Biochemist: The target is a cupin from the Rhizobium/Agrobacterium group.

Target sequence: MNTETIIFGPSDWVPNNPHLPVLLYRGLFADGGPTDFERRFAANGWTGIWANGVFDYQHYHSGAHEVLGIALGSATLLIGGPGGQAIAVAAGDCLVLPAGTGHQNLGCTSNFQVIGAYPKGQHADIQTSAASSETLTKISSVPLPHTDPVQGPSGFLIEKWR

Starting binder: QVDLRFLSIALMRQVFFSQARSARHALSLHFGRRGRDEEFDEIDAELQDYVREFERSSDEAVFRRFLRWLDRQAERHGIDNAFAQ

Here is the predicted structure of the unmutated complex.
């Protein structure tokens, strides 16, 4: 498993999160699968677990941090808004997006499937426009999770989101 | 959950059709994993009615009714978070 961090400052209308990096975990599961991510996220106290994909329009969440486990297939995701980064993802990869982070599916295989989840008590809104000062305050006020969704209470997220 | 403020007609259409495809995918996974294909077919028929109505009109009121319908399906079938992303 390889790990990487990327910080995104504001990009056009997308606020991103200039204080918390996006976390990328590569090759977490050799074969992947939705059950592996569902069990891992639940065991680490992340909630609201769902199975779907990623919308093909740029959006962000002001009310929650989010984890995306790539369960099946592959995609190119634009992370960080219009001036962000196109990131190739495949089964076994995992992304943690801090609140405010723009994301968009640019293209994927027909079997592309994502398992998503949120820290306890956090709920994703869907934002498709510039952030007001109130929305920016909401983003900066989203509580830090107590656990890494992949590695638990002593994981990579806990180290990097200090 | 979906913030429709400040959308151009073109962006609103892109968001609607992406939401509809995503909702269909989530419903298909939910009912397919449980062997409830007939129930999926019934819900899909309702979903496609919204898609056809919105495709003709691009009416924000139709989109808002669709989102409320999605919320009811989520509550009814216990799949609340399947429409997040």
């Amino acid at each position: 498993m390889n790990t990487e961090t990327i910080i995104f400052g504001p990009s056009d209308w997308v606020p991103n999160n200039p204080h918390l990096p996006v976390l990328l975990y590569r090759g977490l599961f050799a074969d992947g699968g939705p059950t592996d991510f569902e069990r891992r996220f639940a065991a680490n106290g992340w909630t609201g677990i769902w199975a779907n994909g990623v919308f093909d329009y740029q959006h962000y969440h002001s009310g929650a941090h989010e984890v995306l486990g790539i369960a099946l297939g592959s995609a190119t995701l634009l992370i960080g808004g219009p001036g962000g980064q196109a990131i190739a993802v495949a089964a076994g990869d995992c992304l943690v997006l801090p609140a405010g982070t723009g994301h968009q599916n640019l293209g994927c295989t027909s079997n592309f499937q994502v398992i998503g989840a949120y820290p306890k008590g956090q709920h994703a809104d869907i934002q498709t426009s510039a952030a007001s000062s109130e929305t920016l305050t909401k983003i900066s006020s989203v509580p830090l999770p107590h656990t890494d969704p992949v590695q638990g209470p002593s994981g990579f997220l806990i180290e990097k989101w200090r | 959950q979906v913030d429709l403020r400040f959308l151009s007609i073109a962006l609103m259409r892109q968001v609607f059709f992406s939401q509809a495809r995503s909702a269909r995918h989530a419903l298909s996974l939910h009912f397919g994993r449980r062997g409830r294909d007939e129930e999926f077919d019934e819900i899909d028929a309702e979903l496609q009615d919204y898609v056809r109505e919105f495709e003709r009109s691009s009416d924000e009121a139709v989109f808002r009714r669709f989102l409320r319908w999605l919320d009811r399906q989520a509550e009814r079938h216990g799949i609340d978070n399947a429409f997040a992303q």

Structural biologist: The structures here are all models, and each statement about binding is a prediction drawn from them, with nothing measured.

Biochemist: What happens with Q19→S, F83→W and A84→N in the binder?

Structural biologist: Predicted binding is weaker. In helix 1, Q19 rests against target F55 and hydrogen-bonds to Y57, while the shorter serine hardly reaches either. In the C-terminal tail, W83 stays as marginal as the phenylalanine, and N84 gains contact with target W50 and a hydrogen bond to Y118. Binder S18 and H25 also lose hydrogen bonds, so losses along the helix may outweigh the tail's gain.

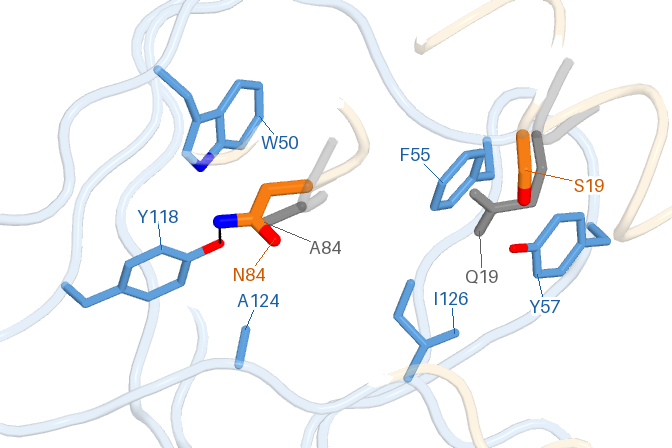
A84→N and Q19→S near target W50, F55, Y57 and Y118, with old side chains gray, new ones orange and target residues blue. Dashes in these pictures mark polar contacts in a single prediction; the discussion ignores those that don't recur across predictions.

Biochemist: And S22→Q with A82→T?

Structural biologist: The pair ranks far lower, and the model cannot place the binder reliably. Originally, S22 in helix 1 and the backbone of A82 in the tail both hydrogen-bond to target N52. Larger side chains may crowd that spot, though either substitution could be responsible.

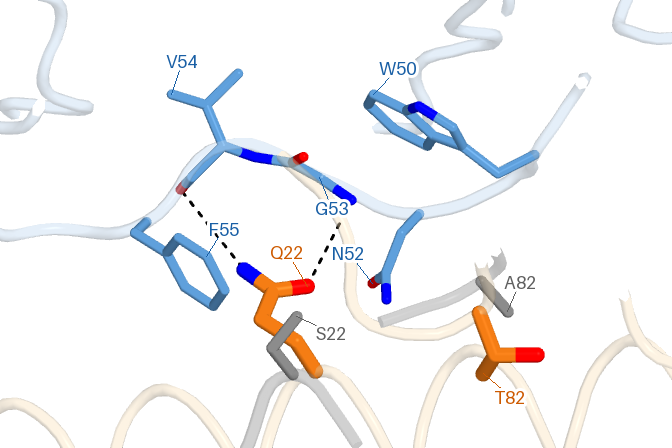
S22→Q and A82→T near target W50, N52 and F55.

Biochemist: What about D3→E and L29→F?

Structural biologist: Predicted binding is essentially unchanged. In the N-terminal loop, E3 keeps the backbone hydrogen bond to target I126, which needs no particular side chain. In helix 1, F29 retains the leucine's contact with target A51 but gives up Q113. Hydrogen bonds from binder S18, Q19 and H25 disappear at little apparent cost.

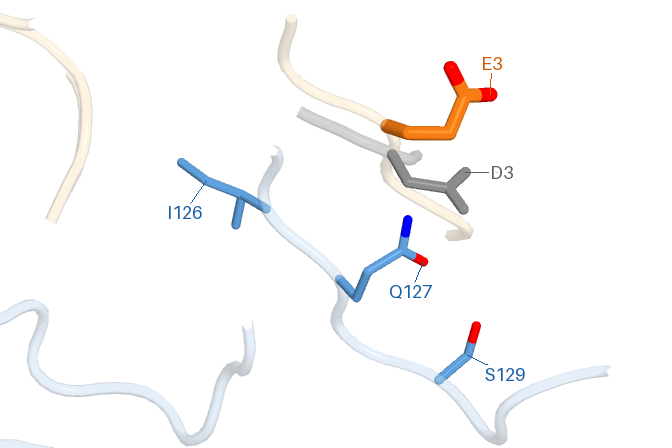
D3→E beside target I126, Q127 and S129.

Biochemist: How do D3→T and V15→I fare?

Structural biologist: They rank level with the parent sequence. In helix 1, isoleucine keeps the valine's contact with target Y57, and its extra carbon reaches T128. Meanwhile, binder positions 1 and 3 lose their backbone bonds to target I126. A gain and a loss may be cancelling.

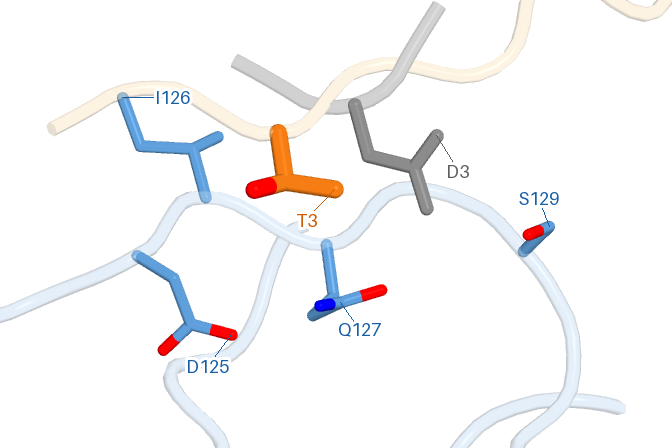
D3→T beside target I126, Q127 and S129.

Biochemist: Suppose V15→I comes with N81→G.

Structural biologist: That is predicted to strengthen binding, and both enter the parent sequence. I15 again spans target Y57 and T128. In the tail, N81 lies against target G48 and W50, whereas glycine only grazes W50. Added nonpolar contact or a more flexible tail could explain the gain; neither is tested alone.

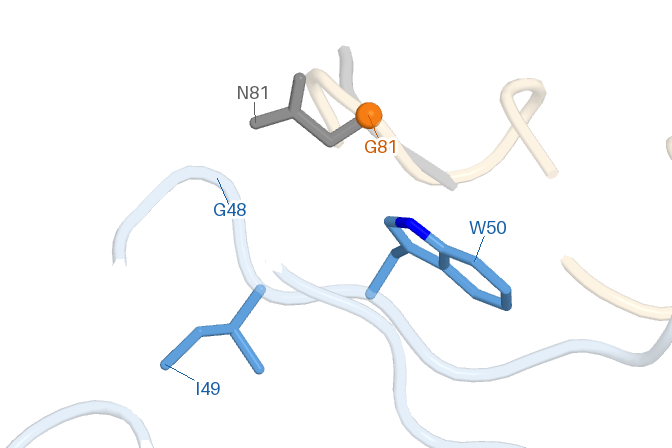
N81→G near target G48, I49 and W50.

Biochemist: What do L11→Q and Q19→H do in helix 1?

Structural biologist: Predicted binding is stronger, so both are carried forward. H19 preserves the glutamine's contact with target F55 and hydrogen bond to Y57, and now also lies against Y57. A flat, polar ring plausibly suits these aromatic neighbors. L11 only brushes target T128 and Q11 makes no lasting contact, so its share is unclear.

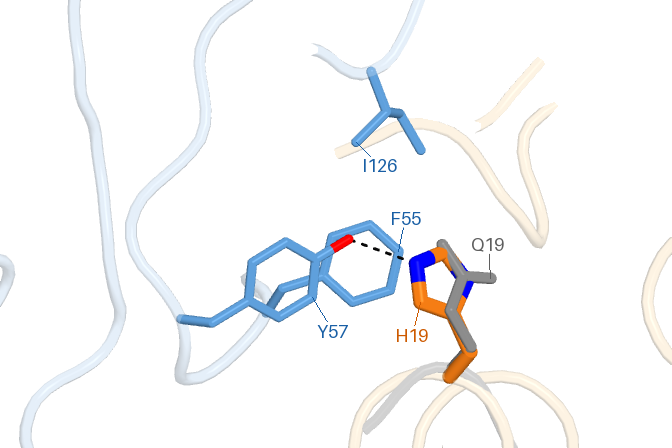
Q19→H beside target F55, Y57 and I126.

Biochemist: What follows from V2→A, I15→S and H19→Y?

Structural biologist: They are computed to be strongly unfavorable, leaving no dependable binding arrangement. The first two trim nonpolar side chains that cover target I126, Y57 and T128. The third puts a larger ring where histidine fits against target F55 and Y57. Lost packing and crowding are both possible causes.

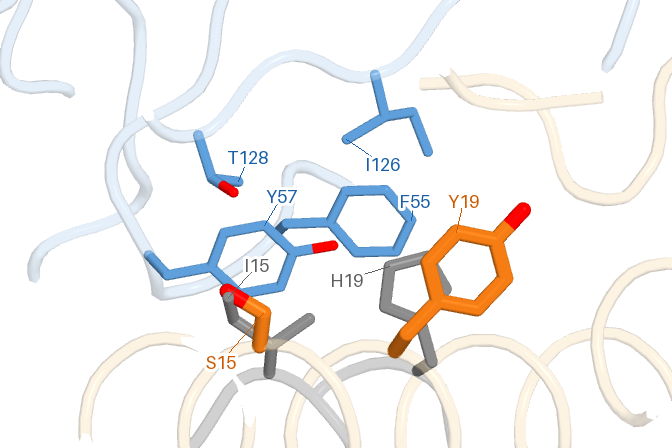
H19→Y and I15→S near target F55, Y57 and T128.

Biochemist: Take L7→R, L29→R and F66→L.

Structural biologist: This step ranks higher and becomes the parent sequence. In the N-terminal loop, L7 only skims target T128, but arginine hydrogen-bonds to its backbone, and binder D3 and R5 gain bonds to S129. R29 still touches target A51 and adds a salt bridge with E38, its long chain offering both packing and charge. Binder H25 switches its hydrogen bond from target N52 to Q113. Position 66, in helix 3, stays off the interface. The new polar contacts probably help, but the credit cannot be divided.

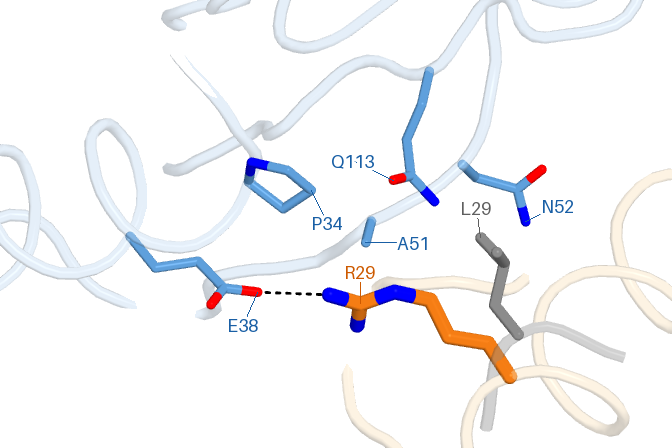
L29→R near target E38, A51 and Q113.

Biochemist: Do R33→F and G81→A change anything?

Structural biologist: Predicted binding holds about steady, and neither is kept. R33, in helix 1, is by now only loosely near target E38, so phenylalanine forfeits little by making no contact. A81 touches target G48, which suggests that glycine is not essential there. The binder's H25 bond to target Q113 is lost without evident penalty.

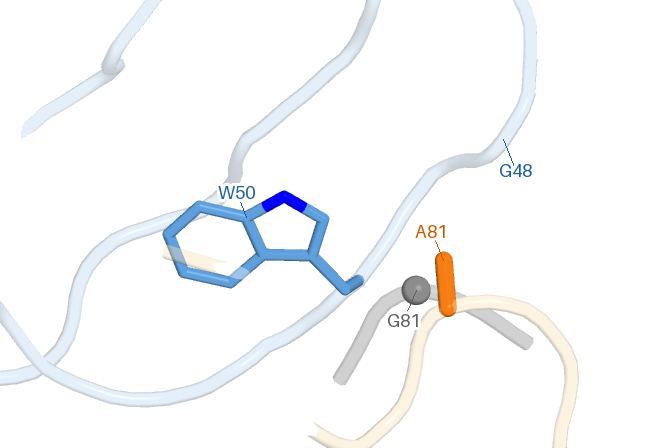
G81→A beside target G48 and W50.

Biochemist: How about R7→S and Q85→G?

Structural biologist: These are predicted to weaken binding. Q85, the binder's C-terminal residue, nestles among target W50 and N52 through F55, hydrogen-bonding to N52 and the V54 and F55 backbone, while its own backbone bonds to H59, H61 and H103. Glycine is left with a backbone bond to F55. S7 loses the arginine's bond to target T128, and binder Q1 and D3 shed bonds too, so both ends appear to loosen.

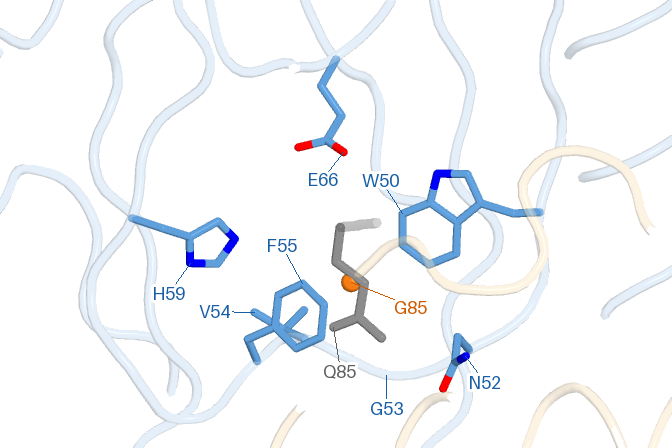
Q85→G among target W50, N52, V54, F55 and H59.

Biochemist: And the combination of R7→Q, I15→F and R33→D?

Structural biologist: It ranks below the parent sequence. Q7 fails to hold target T128, and binder D3 and R5 let go of S129. F15 touches the same target residues as isoleucine, Y57 and T128, with no new partner for its bulk. D33 makes no contact, though its negative charge could be unwelcome near target E38.

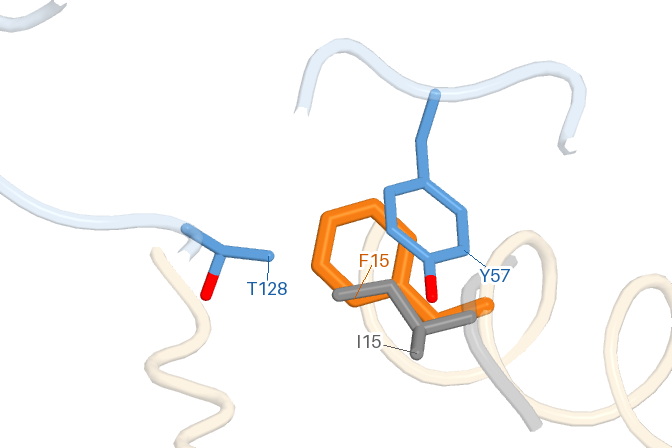
I15→F beside target Y57 and T128.

Biochemist: What is the effect of Q14→N and Q85→L?

Structural biologist: Predicted binding is much weaker. In helix 1, Q14 bonds to the backbone of target D56 and leans on Y57; asparagine, a carbon shorter, scarcely reaches D56. L85 still touches target W50 and F55, but the glutamine's hydrogen bonds are all gone, so nonpolar bulk seems a poor replacement. Binder Q1 and D3 also lose bonds.

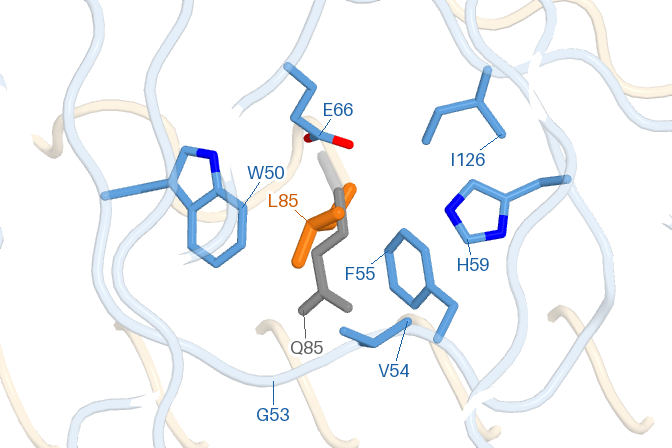
Q85→L among target W50, V54, F55 and H59.

Biochemist: Where do I15→D and D80→L lead?

Structural biologist: To a far lower rank, with no trustworthy model of the complex. Aspartate puts a charge where I15 covers target Y57 and T128, and burying it would likely be costly. D80, in the tail, only grazes target I49 and W50, though its replacement may contribute too.

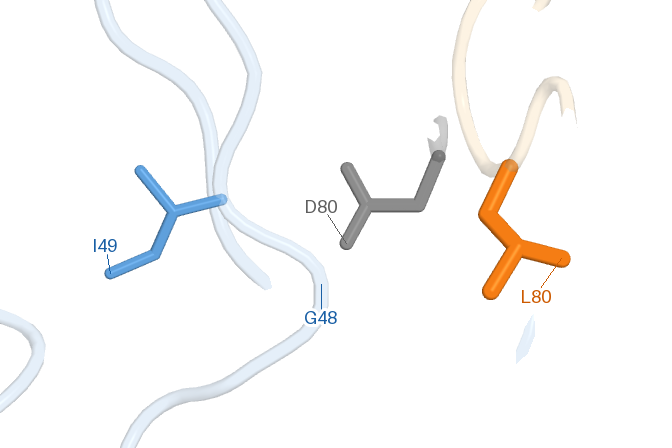
D80→L near target G48 and I49.

Biochemist: Consider I15→V with D71→E.

Structural biologist: The pair is computed to be unfavorable. Valine keeps target Y57 but falls short of T128, and binder H25 loses its bond to Q113. Position 71, in helix 3, is off the interface with either acid. This fits a preference for isoleucine's reach, without excluding an indirect effect from E71.

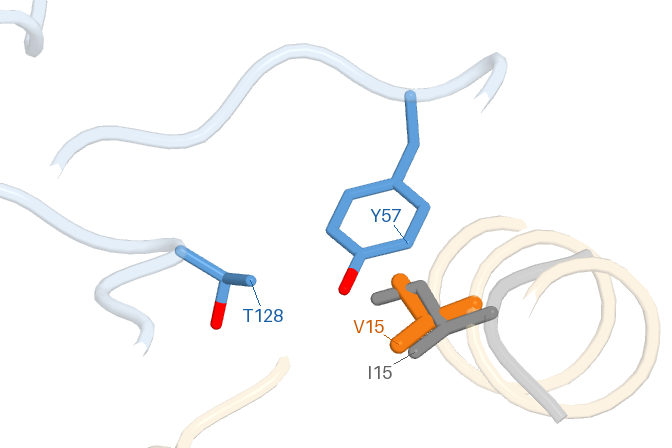
I15→V beside target Y57 and T128.

Biochemist: What comes of V2→L and R7→N?

Structural biologist: They are predicted to weaken binding sharply. Yet L2 still touches target I126, and N7 still bonds to the T128 backbone. Binder D3 loses its bonds to target T128 and S129, and H25 its bond to Q113, but the contacts do not fully explain so large a drop.

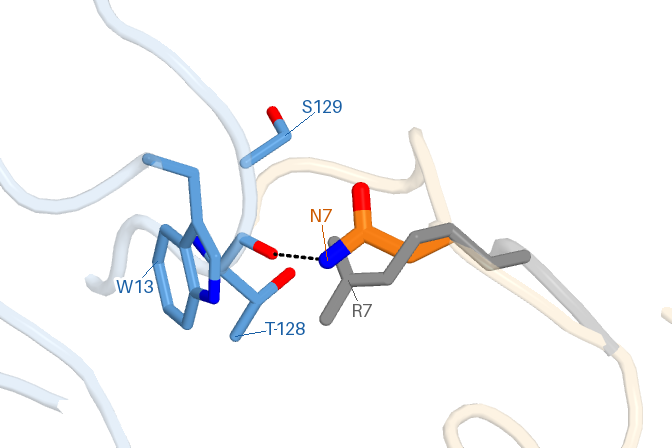
R7→N near target W13, T128 and S129.

Biochemist: How does the binder respond to D3→N and R33→H?

Structural biologist: Its predicted binding is weaker. In this parent sequence, D3 runs along target I126 to S129, bonding through its backbone to I126 and T128 and through its side chain to S129. N3 holds none of these, and binder Q1 and R5 lose bonds to the same stretch. Carboxylate may be the better acceptor for the serine hydroxyl. H33 gives up only a faint contact with target E38.

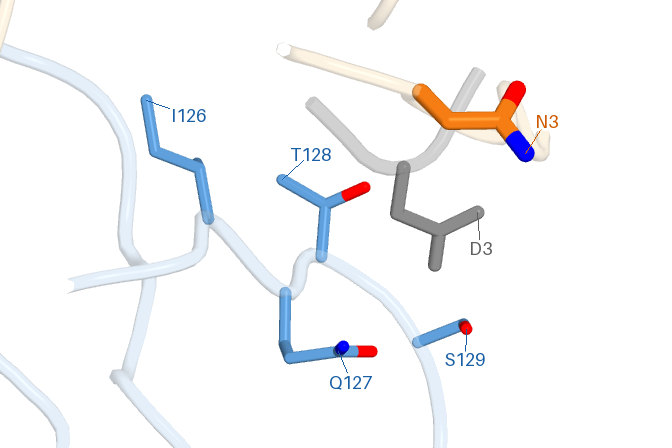
D3→N alongside target I126, Q127, T128 and S129.

Biochemist: What about Q14→K and Q85→W?

Structural biologist: Together they rank much lower. K14 preserves the glutamine's contacts with target D56 and Y57 and lies closer against D56. W85 retains only contact with target F55 and a backbone bond to H59, suggesting that the indole fits this pocket badly. Binder Q1 and D3 lose hydrogen bonds as well.

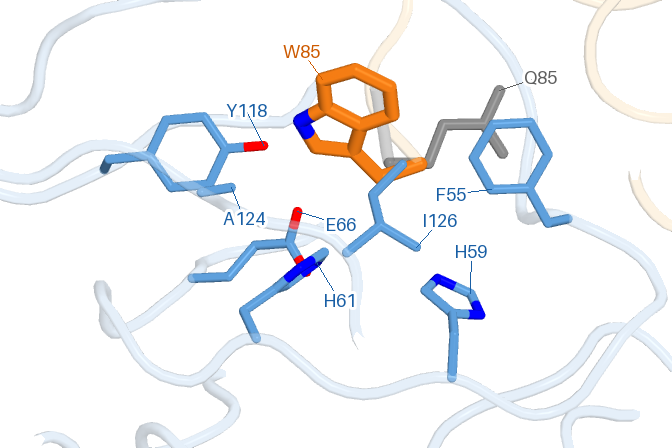
Q85→W near target F55, H59, H61 and Y118.

Biochemist: And V2→L paired with D3→T?

Structural biologist: Predicted binding is weaker. L2 leaves target I126, T3 merely brushes it, and binder Q1 loses its backbone bond there. Binder L4 takes up contact with I126, as though the loop has slipped. D3→T appears in a neutral step earlier, but D3 now has more contacts to lose.

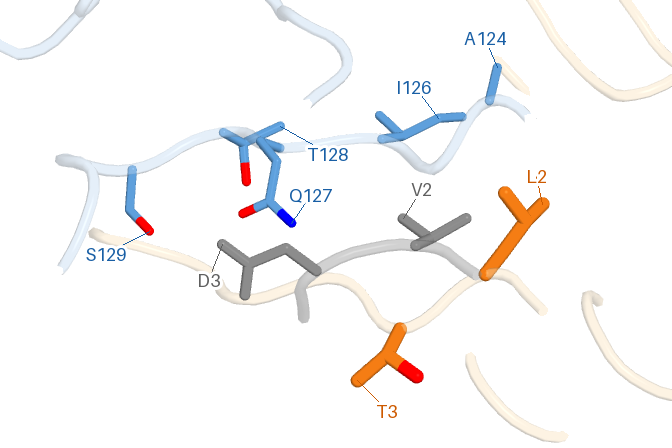
D3→T and V2→L near target I126, Q127, T128 and S129.

Biochemist: Which design comes out best overall?

Structural biologist: The one carrying L7→R, L11→Q, V15→I, Q19→H, L29→R, F66→L and N81→G. It ranks far above the start, and its interface is modeled with confidence.

Final binder: QVDLRFRSIAQMRQIFFSHARSARHALSRHFGRRGRDEEFDEIDAELQDYVREFERSSDEAVFRRLLRWLDRQAERHGIDGAFAQ

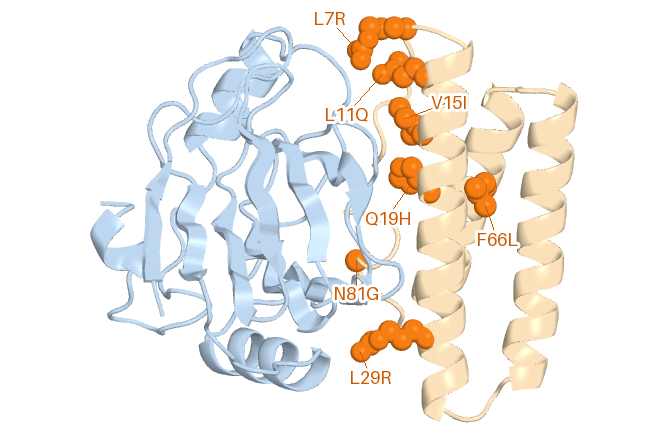
The whole final complex, with the target pale blue, the binder pale orange and side chains that differ from the start as orange spheres.

Biochemist: So what does this target want from a binder?

Structural biologist: The predictions favor three contact regions, though the substitutions come in groups and individual preferences remain inferences. Along target I126 to S129, they favor an N-terminal loop with backbone pairing, a compact nonpolar V2, an acidic D3, and R5 and R7 as hydrogen-bond donors.

In helix 1, they favor nonpolar I15 across target Y57 and T128, and the polar ring of H19 against F55 and Y57. Binder Q14, S18 and R21 supply polar partners for target D56, a small S22 sits by N52, and positively charged R29 meets E38. In the tail, they favor a small residue at 82 and a terminal glutamine that hydrogen-bonds within the pocket lined by target W50, F55 and the histidines.

The predictions argue against shortening or charging position 15, swapping H19 for tyrosine, enlarging 22 and 82 together, disturbing the N-terminal loop's hydrogen bonds, and replacing Q85 with glycine or a bulky nonpolar residue.